Client: I have a nanobody designed against a bacterial toxin of the BrnT family. How does the starting design sit on it?

Target: MDVYFVLNGVTFVWNEEKAWINPSNHDGVTFQQATEAFFDPFLVVVDASRNDEQRDAVIGLDRRWNLLYVVYIERENDIIRIISARKATRKEREYYES

Starting nanobody: EVQLVESGGGVVQPGGSLRLSCAASGFTLSSYHLYWYRQAAGIERELIASILVANIKWYVDSVKGRFTISRDNSENTMYLQMNSLRAEDTGLYYCAAQPRYVSGGKKFYWGQGTLVTVSS

Backbone model:
Amino acid sequence: MDVYFVLNGVTFVWNEEKAWINPSNHDGVTFQQATEAFFDPFLVVVDASRNDEQRDAVIGLDRRWNLLYVVYIERENDIIRIISARKATRKEREYYES
Amino acid sequence: EVQLVESGGGVVQPGGSLRLSCAASGFTLSSYHLYWYRQAAGIERELIASILVANIKWYVDSVKGRFTISRDNSENTMYLQMNSLRAEDTGLYYCAAQPRYVSGGKKFYWGQGTLVTVSS
């Protein structure tokens, strides 16, 4: 079941079960928290494609300045589907800060 | 060759409006993150607006509600609509672009700047 969430006029969507599981797999990071990274004006994007499925990831800061790695798909009408979210690794932080 | 050329700067009274343009050549704007910066005399260049993933727009608090960033992909041009201008908006305004993906490089491409003066 898809959940729709609006932040700052932008529509996000995610699978309810994936959102429920994500914090237990990723140090408490929620999909709601992950939406905040998209409003970091200094975010960077990397290719996160997997198994012939084209995906991107945002590396960006949430409202509390945690650096997140957020896998997403851009949908029609500027809707963002969040696939997974976690804290950035040291290598990913280097990309962000370089 | 990647080039950004700003235009539309000028002298305007407080409360007035200006529209800045940033024409791009040598690349397609839709493949880039897009930015407007401004620089007042004696201070560091300040990011004031951006267009990033999924056309998400960001504004610094001092311009929210007064400035609007946009782009027209058919003209390969970015705009900054500035309304309700104040004396503190005076400065040199730069457009900038950076490849959307890290794999395209981290280099910012800058325009030459266009001067905006708000005075009575």

Consultant: Mainly through CDR2 and CDR3. I number each chain sequentially, without an antibody scheme. In CDR2, L52, V53, I56 and W58 cover a hydrophobic patch formed by the target's V10, F38, F39, P41 and L43, while framework residue L47 rests against target P41 and F42. CDR3 residues R100, Y101 and V102 lie along the target strand from V44 to V46. All structures and outcomes here are computed, and no experiment supports them.

Client: What happens with L52N, in CDR2?

Consultant: It comes out far behind the starting design in the prediction. Leucine lies against target P41 and L43, whereas the mutant cannot be placed reliably on the target. Losing that hydrophobic contact may be more than this interface can bear.

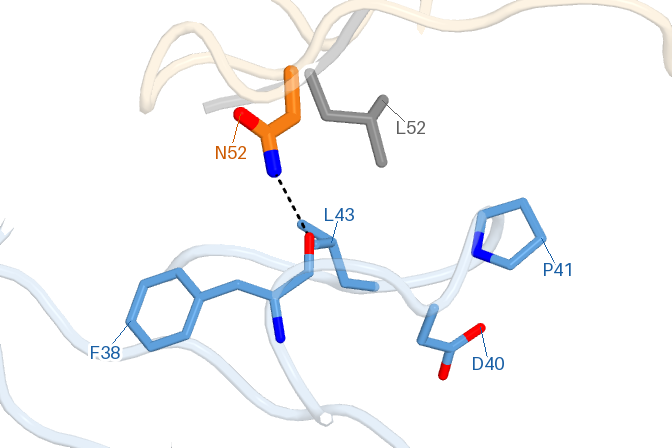
L52N near target F38, D40, P41 and L43, with the old side chain gray, the new one orange and target residues blue. Dashes in these pictures mark polar contacts in a single prediction; only those that persist from model to model count as bonds in the text.

Client: And A54F, in the same loop?

Consultant: It underperforms the start in silico. Alanine touches target E74, D78 and I80, and its backbone hydrogen-bonds to E74. Phenylalanine reaches target F38, L43, V45, V58, Y72 and E74, but that bond goes, and the binder's L52, V53 and V102 lose contact with target P41, F38 and V46, respectively. Fitting the ring seems to disturb the surrounding interface.

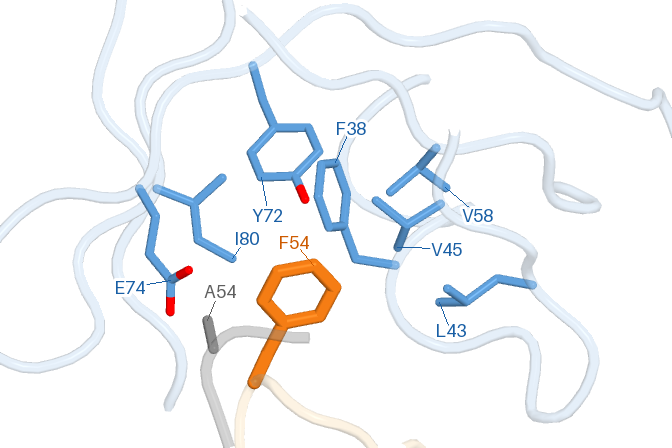
A54F with target F38, L43, V45, V58, Y72, E74 and I80.

Client: What about R100G, in CDR3?

Consultant: It is predicted to impair binding severely. Arginine leans on target V45, hydrogen-bonds to Y72 and forms a salt bridge with E74. With glycine, no dependable binding geometry emerges, plausibly because it removes those side-chain interactions and makes the loop more flexible.

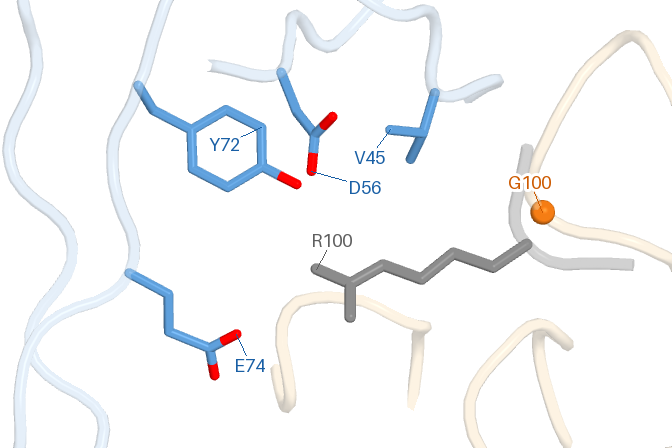
R100G with target V45, D56, Y72 and E74.

Client: How does A54Y fare?

Consultant: This replacement is predicted to be strongly deleterious, so the start remains the working design. Alanine fits beside target E74, D78 and I80, but the tyrosine mutant's placement is too uncertain to read contacts from. It does worse than phenylalanine, perhaps because it adds a hydroxyl that is costly to bury on top of the ring's bulk.

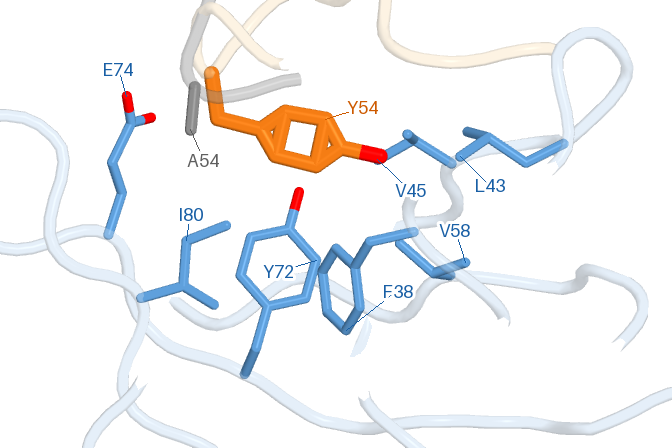
A54Y with target F38, L43, V45, V58, Y72, E74 and I80.

Client: What does Q98R do in CDR3?

Consultant: It comes out ahead in the prediction and becomes the working design. Glutamine has no consistent contact with the target, while arginine hydrogen-bonds to the backbone of target L43. Its greater length probably brings a donor within reach of that loop, adding an anchor beside the strand that CDR3 follows.

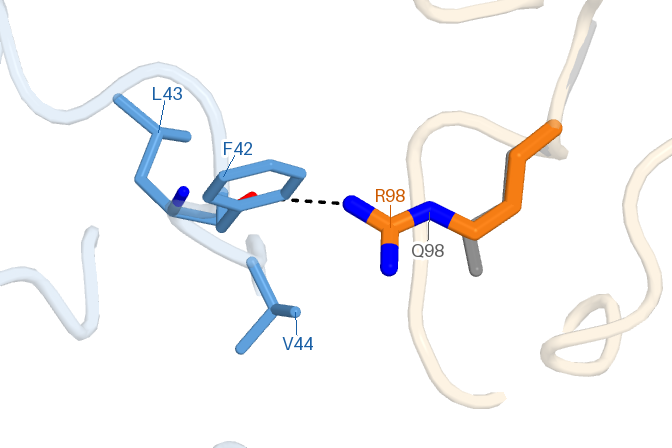
Q98R with target F42, L43 and V44.

Client: With R98 in place, how does L52E compare?

Consultant: It is predicted to be neutral and is not kept. Glutamate retains leucine's contact with target P41 but gives up L43. Meanwhile, binder V53 picks up target L43, and binder R98 gains a hydrogen bond to the backbone of target F42. These adjustments may offset the loss.

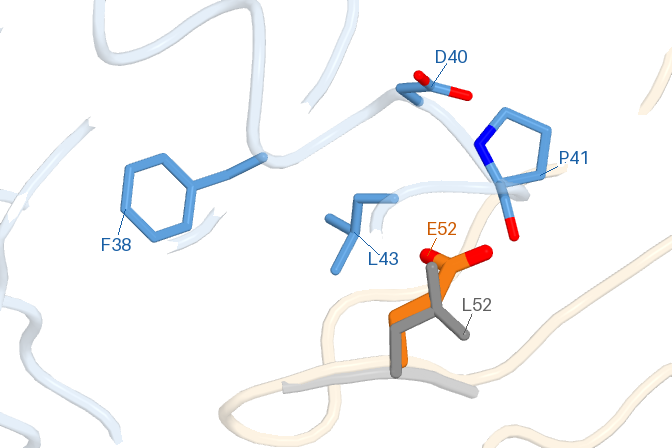
L52E with target F38, D40, P41 and L43.

Client: And R98Y?

Consultant: That mutant falls far behind the working design in the prediction. Arginine's bond to the target L43 backbone disappears, and tyrosine only grazes target V44. Binder Y101 also loses target V46, and binder V102 loses its backbone pairing with target V45. The rigid ring apparently cannot replace arginine's reach, and neighboring CDR3 contacts suffer.

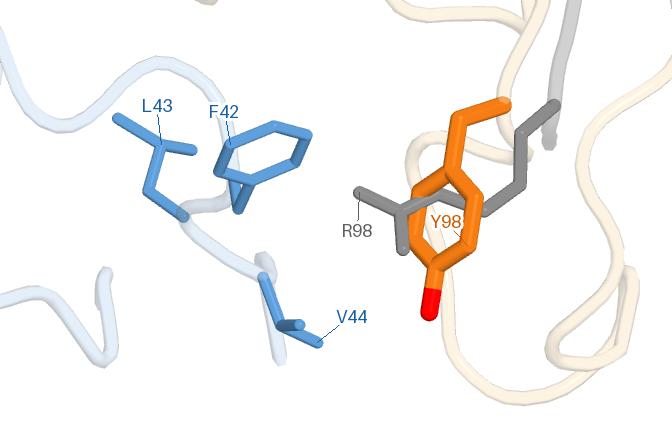
R98Y with target F42, L43 and V44.

Client: What comes of L52Q?

Consultant: It finishes level in the prediction, so leucine stays. Glutamine still lies against target P41 and L43, and adds hydrogen bonds to the backbone of D40 and P41. Binder R98 and K106 also gain bonds, to the backbones of target F42 and Y96. The contacts don't explain why these additions bring no advantage.

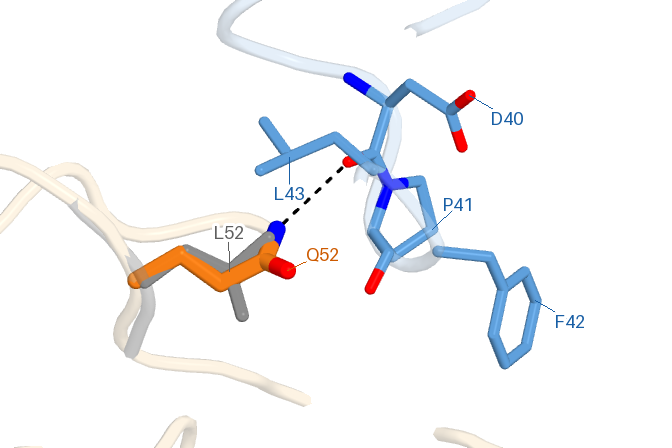
L52Q with target D40, P41, F42 and L43.

Client: How about V102M, in CDR3?

Consultant: Predicted binding is essentially unchanged, and valine is retained. Both residues pair their backbone with that of target V45 and touch target V46 and Y95; methionine adds a backbone hydrogen bond to Y95. Since the pairing uses main-chain atoms, either hydrophobic side chain can presumably support it.

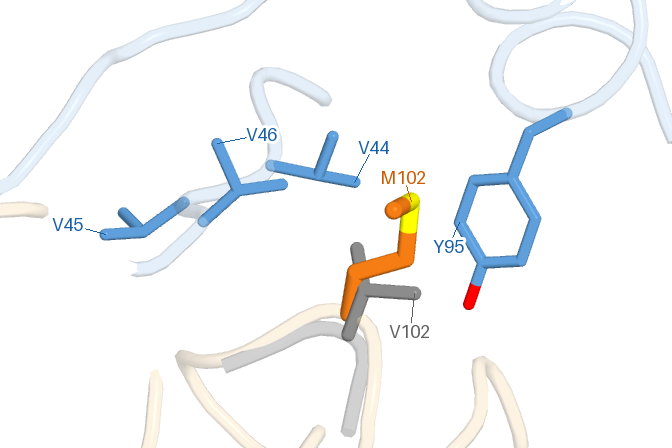
V102M with target V44, V45, V46 and Y95.

Client: What is the outcome for W58R, in CDR2?

Consultant: It performs about equally in silico and is not carried forward. Tryptophan rests on target P41. Arginine keeps that contact, touches target F39 and hydrogen-bonds to its backbone. Its long aliphatic stem and polar tip may together compensate for the missing ring.

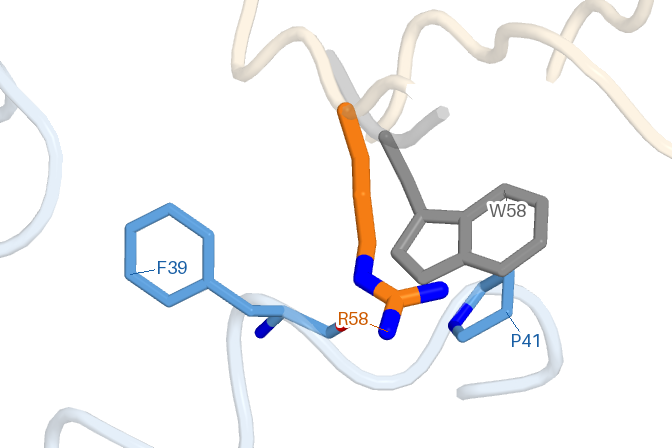
W58R with target F39 and P41.

Client: Back in CDR3, what does R100F do?

Consultant: It is predicted to impair binding, so arginine stays. In the working design, arginine lies against target V45 and forms a salt bridge with E74. The mutant instead makes a main-chain hydrogen bond with target V45, and binder V53 also comes into contact with that valine. A neutral ring cannot pair with the glutamate's charge, and the new contacts apparently do not make up for that.

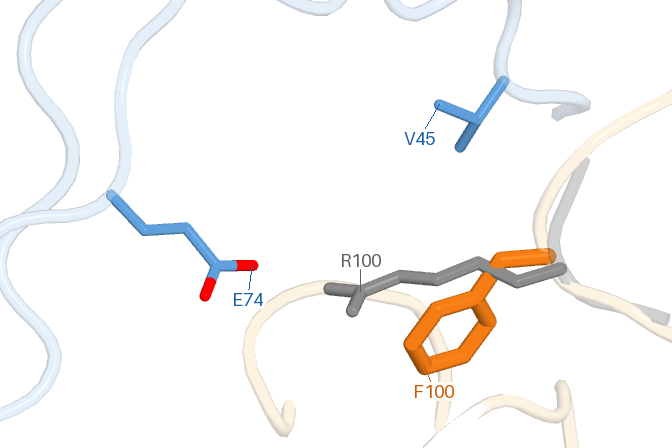
R100F with target V45 and E74.

Client: And W58Y?

Consultant: The replacement is predicted to be neutral, leaving tryptophan in place. Tyrosine covers target P41 as tryptophan does, and binder R98 gains a bond to the target F42 backbone. Aromatic faces generally sit well against proline, and the smaller ring seems sufficient.

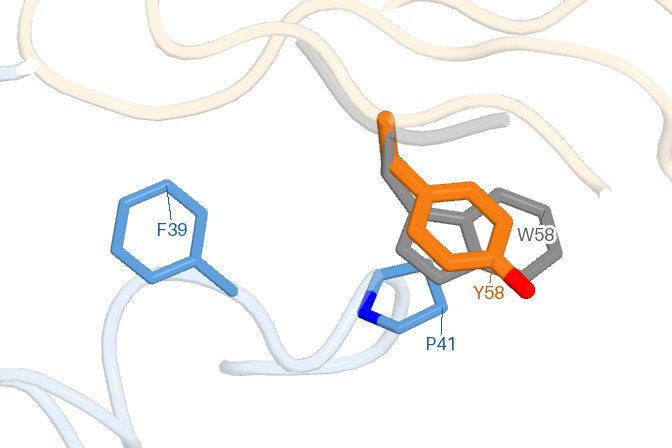
W58Y with target F39 and P41.

Client: How does S50Q, also in CDR2, turn out?

Consultant: It underperforms the working design in silico. Serine only brushes target P41, whereas glutamine sits against it and hydrogen-bonds to the backbone of target F39. Binder V53 and R98 gain contacts too, but binder L47 loses target F42, and binder W58 loses target P41. The longer side chain may displace its neighbors from this loop, costing more than it adds.

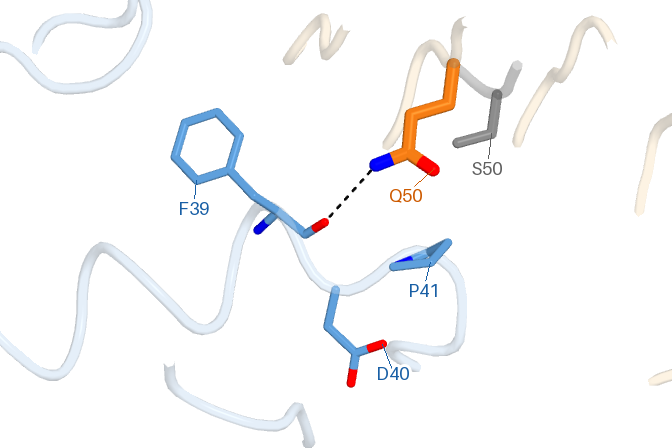
S50Q with target F39, D40 and P41.

Client: What happens with A54F in the current working design?

Consultant: Here it is predicted to improve binding, and it is carried forward with R98. Alanine's contact and backbone bond with target E74 go, while the ring keeps I80 and settles among target F38, L43, V58 and Y72, a largely hydrophobic pocket. Binder R100 gains a hydrogen bond to target Y72, and binder K106 gains one to the target Y96 backbone. The neighboring contacts lost in the earlier A54F mutant are not a cost this time. The two mutants differ only by Q98R, which suggests that the arginine steadies the interface enough to accommodate the ring.

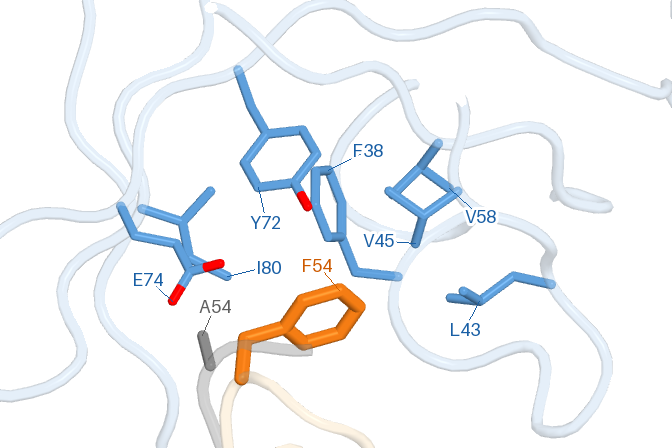
A54F with target F38, L43, V45, V58, Y72, E74 and I80.

Client: What about Y101Q, in CDR3?

Consultant: That replacement is predicted to be highly deleterious and is dropped. Tyrosine lies across target V45, V46 and D56 and hydrogen-bonds to D56. Glutamine preserves the hydrogen bond, but of those surfaces it covers only V45. Over in CDR2, binder N55 also loses its hold on target D78. The bond to D56 is evidently not enough, so the ring's broad contact with the strand probably matters a great deal.

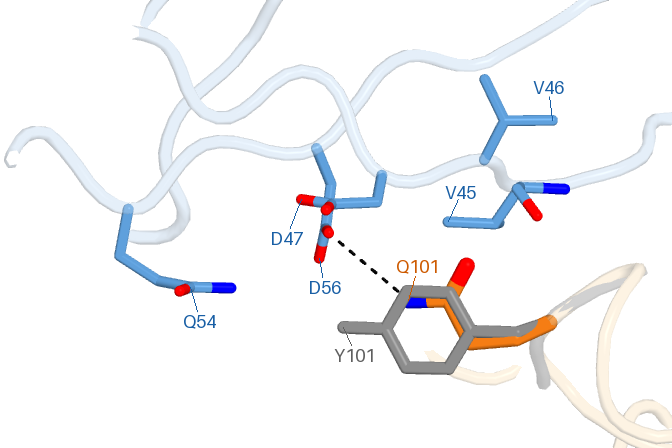
Y101Q with target V45, V46, D47, Q54 and D56.

Client: And L52N, with F54 and R98 present?

Consultant: It comes out far ahead in the prediction and becomes the working design. Leucine's contacts with target P41 and L43 give way to a hydrogen bond from asparagine to the target F38 backbone. Binder F54 now reaches target V45, and binder K106 trades a bond to the backbone of target Y95 for one to F42, though binder N55 no longer rests against target D78. The same replacement falls far behind in the starting design. Plausibly, with F54 and R98 both engaging target L43, leucine is dispensable, and a short polar side chain can bond to the backbone while leaving the ring more room.

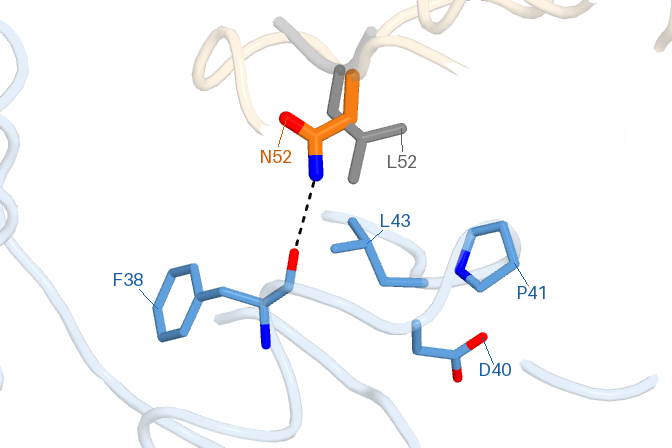
L52N with target F38, D40, P41 and L43.

Client: How does R100N compare?

Consultant: It comes out behind in the prediction, and arginine is retained. In this design, arginine forms salt bridges with both target D56 and E74, hydrogen-bonds to Y72 and touches V45. Asparagine keeps only the V45 contact. Binder V102 also loses target V44, and binder K106 loses its bond to the target F42 backbone. As with glycine and phenylalanine, the likely problem is that no positive charge reaches the acidic patch.

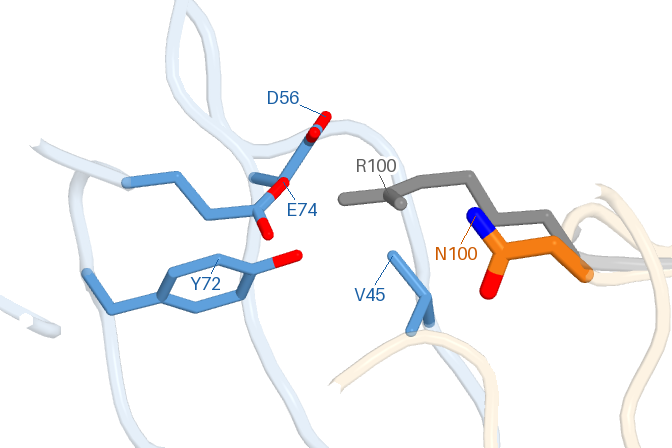
R100N with target V45, D56, Y72 and E74.

Client: And I56L, in CDR2?

Consultant: The mutant underperforms in silico, so isoleucine stays. Both side chains touch target V10, F38 and F39, and the contacts alone don't account for the difference. Isoleucine branches closer to the backbone, which may suit the shape of this patch or of the binder's loop.

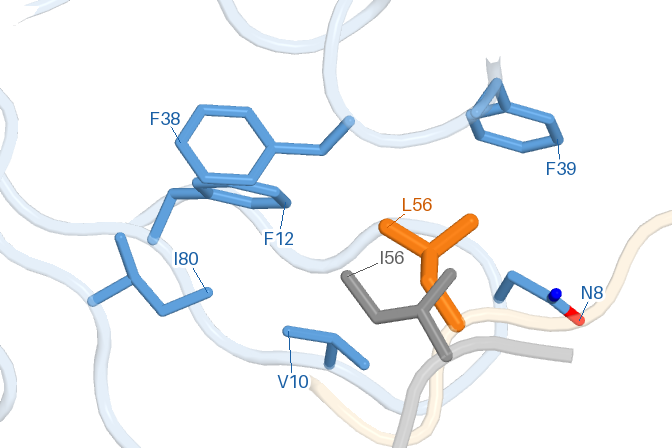
I56L with target N8, V10, F12, F38, F39 and I80.

Client: Which design is best overall?

Consultant: The one carrying Q98R, A54F and L52N. It far outperforms the start in silico, and its interface is modelled with confidence. In that complex, binder Y35 in CDR1 also engages target P41 and F42, and binder F108 in CDR3 rests against target F42.

Final nanobody: EVQLVESGGGVVQPGGSLRLSCAASGFTLSSYHLYWYRQAAGIERELIASINVFNIKWYVDSVKGRFTISRDNSENTMYLQMNSLRAEDTGLYYCAARPRYVSGGKKFYWGQGTLVTVSS

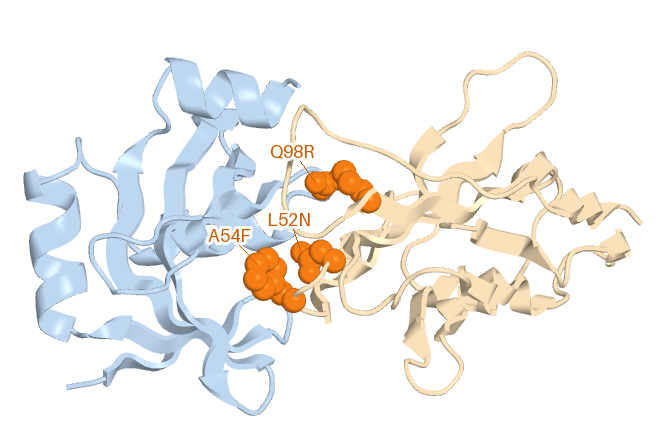
The whole final complex, with the target pale blue, the binder pale orange and the side chains that differ from the start shown as orange spheres.

Client: So what does this target want from a binder?

Consultant: The predictions favor hydrophobic contact from CDR2, combined with a CDR3 anchored along the target strand from V44 to V46. In CDR3, that means arginine at 98 to reach the target L43 backbone, arginine at 100 to meet target D56 and E74, and tyrosine at 101 to cover target V45 and V46 while bonding to D56. In CDR2, they favor isoleucine at 56 against target V10, F38 and F39, phenylalanine at 54 in the hydrophobic pocket, and asparagine at 52 bonding to the target F38 backbone. The last two depend on context: F54 is favored once R98 is present, and N52 once both are.

Binder positions 58 and 102 look more tolerant, with tyrosine or arginine at 58 and methionine at 102 predicted to be neutral. The predictions argue against removing the charge at 100, placing tyrosine at 98, placing glutamine at 50 or 101, or swapping isoleucine for leucine at 56. They also disfavor tyrosine at 54, at least in the starting design.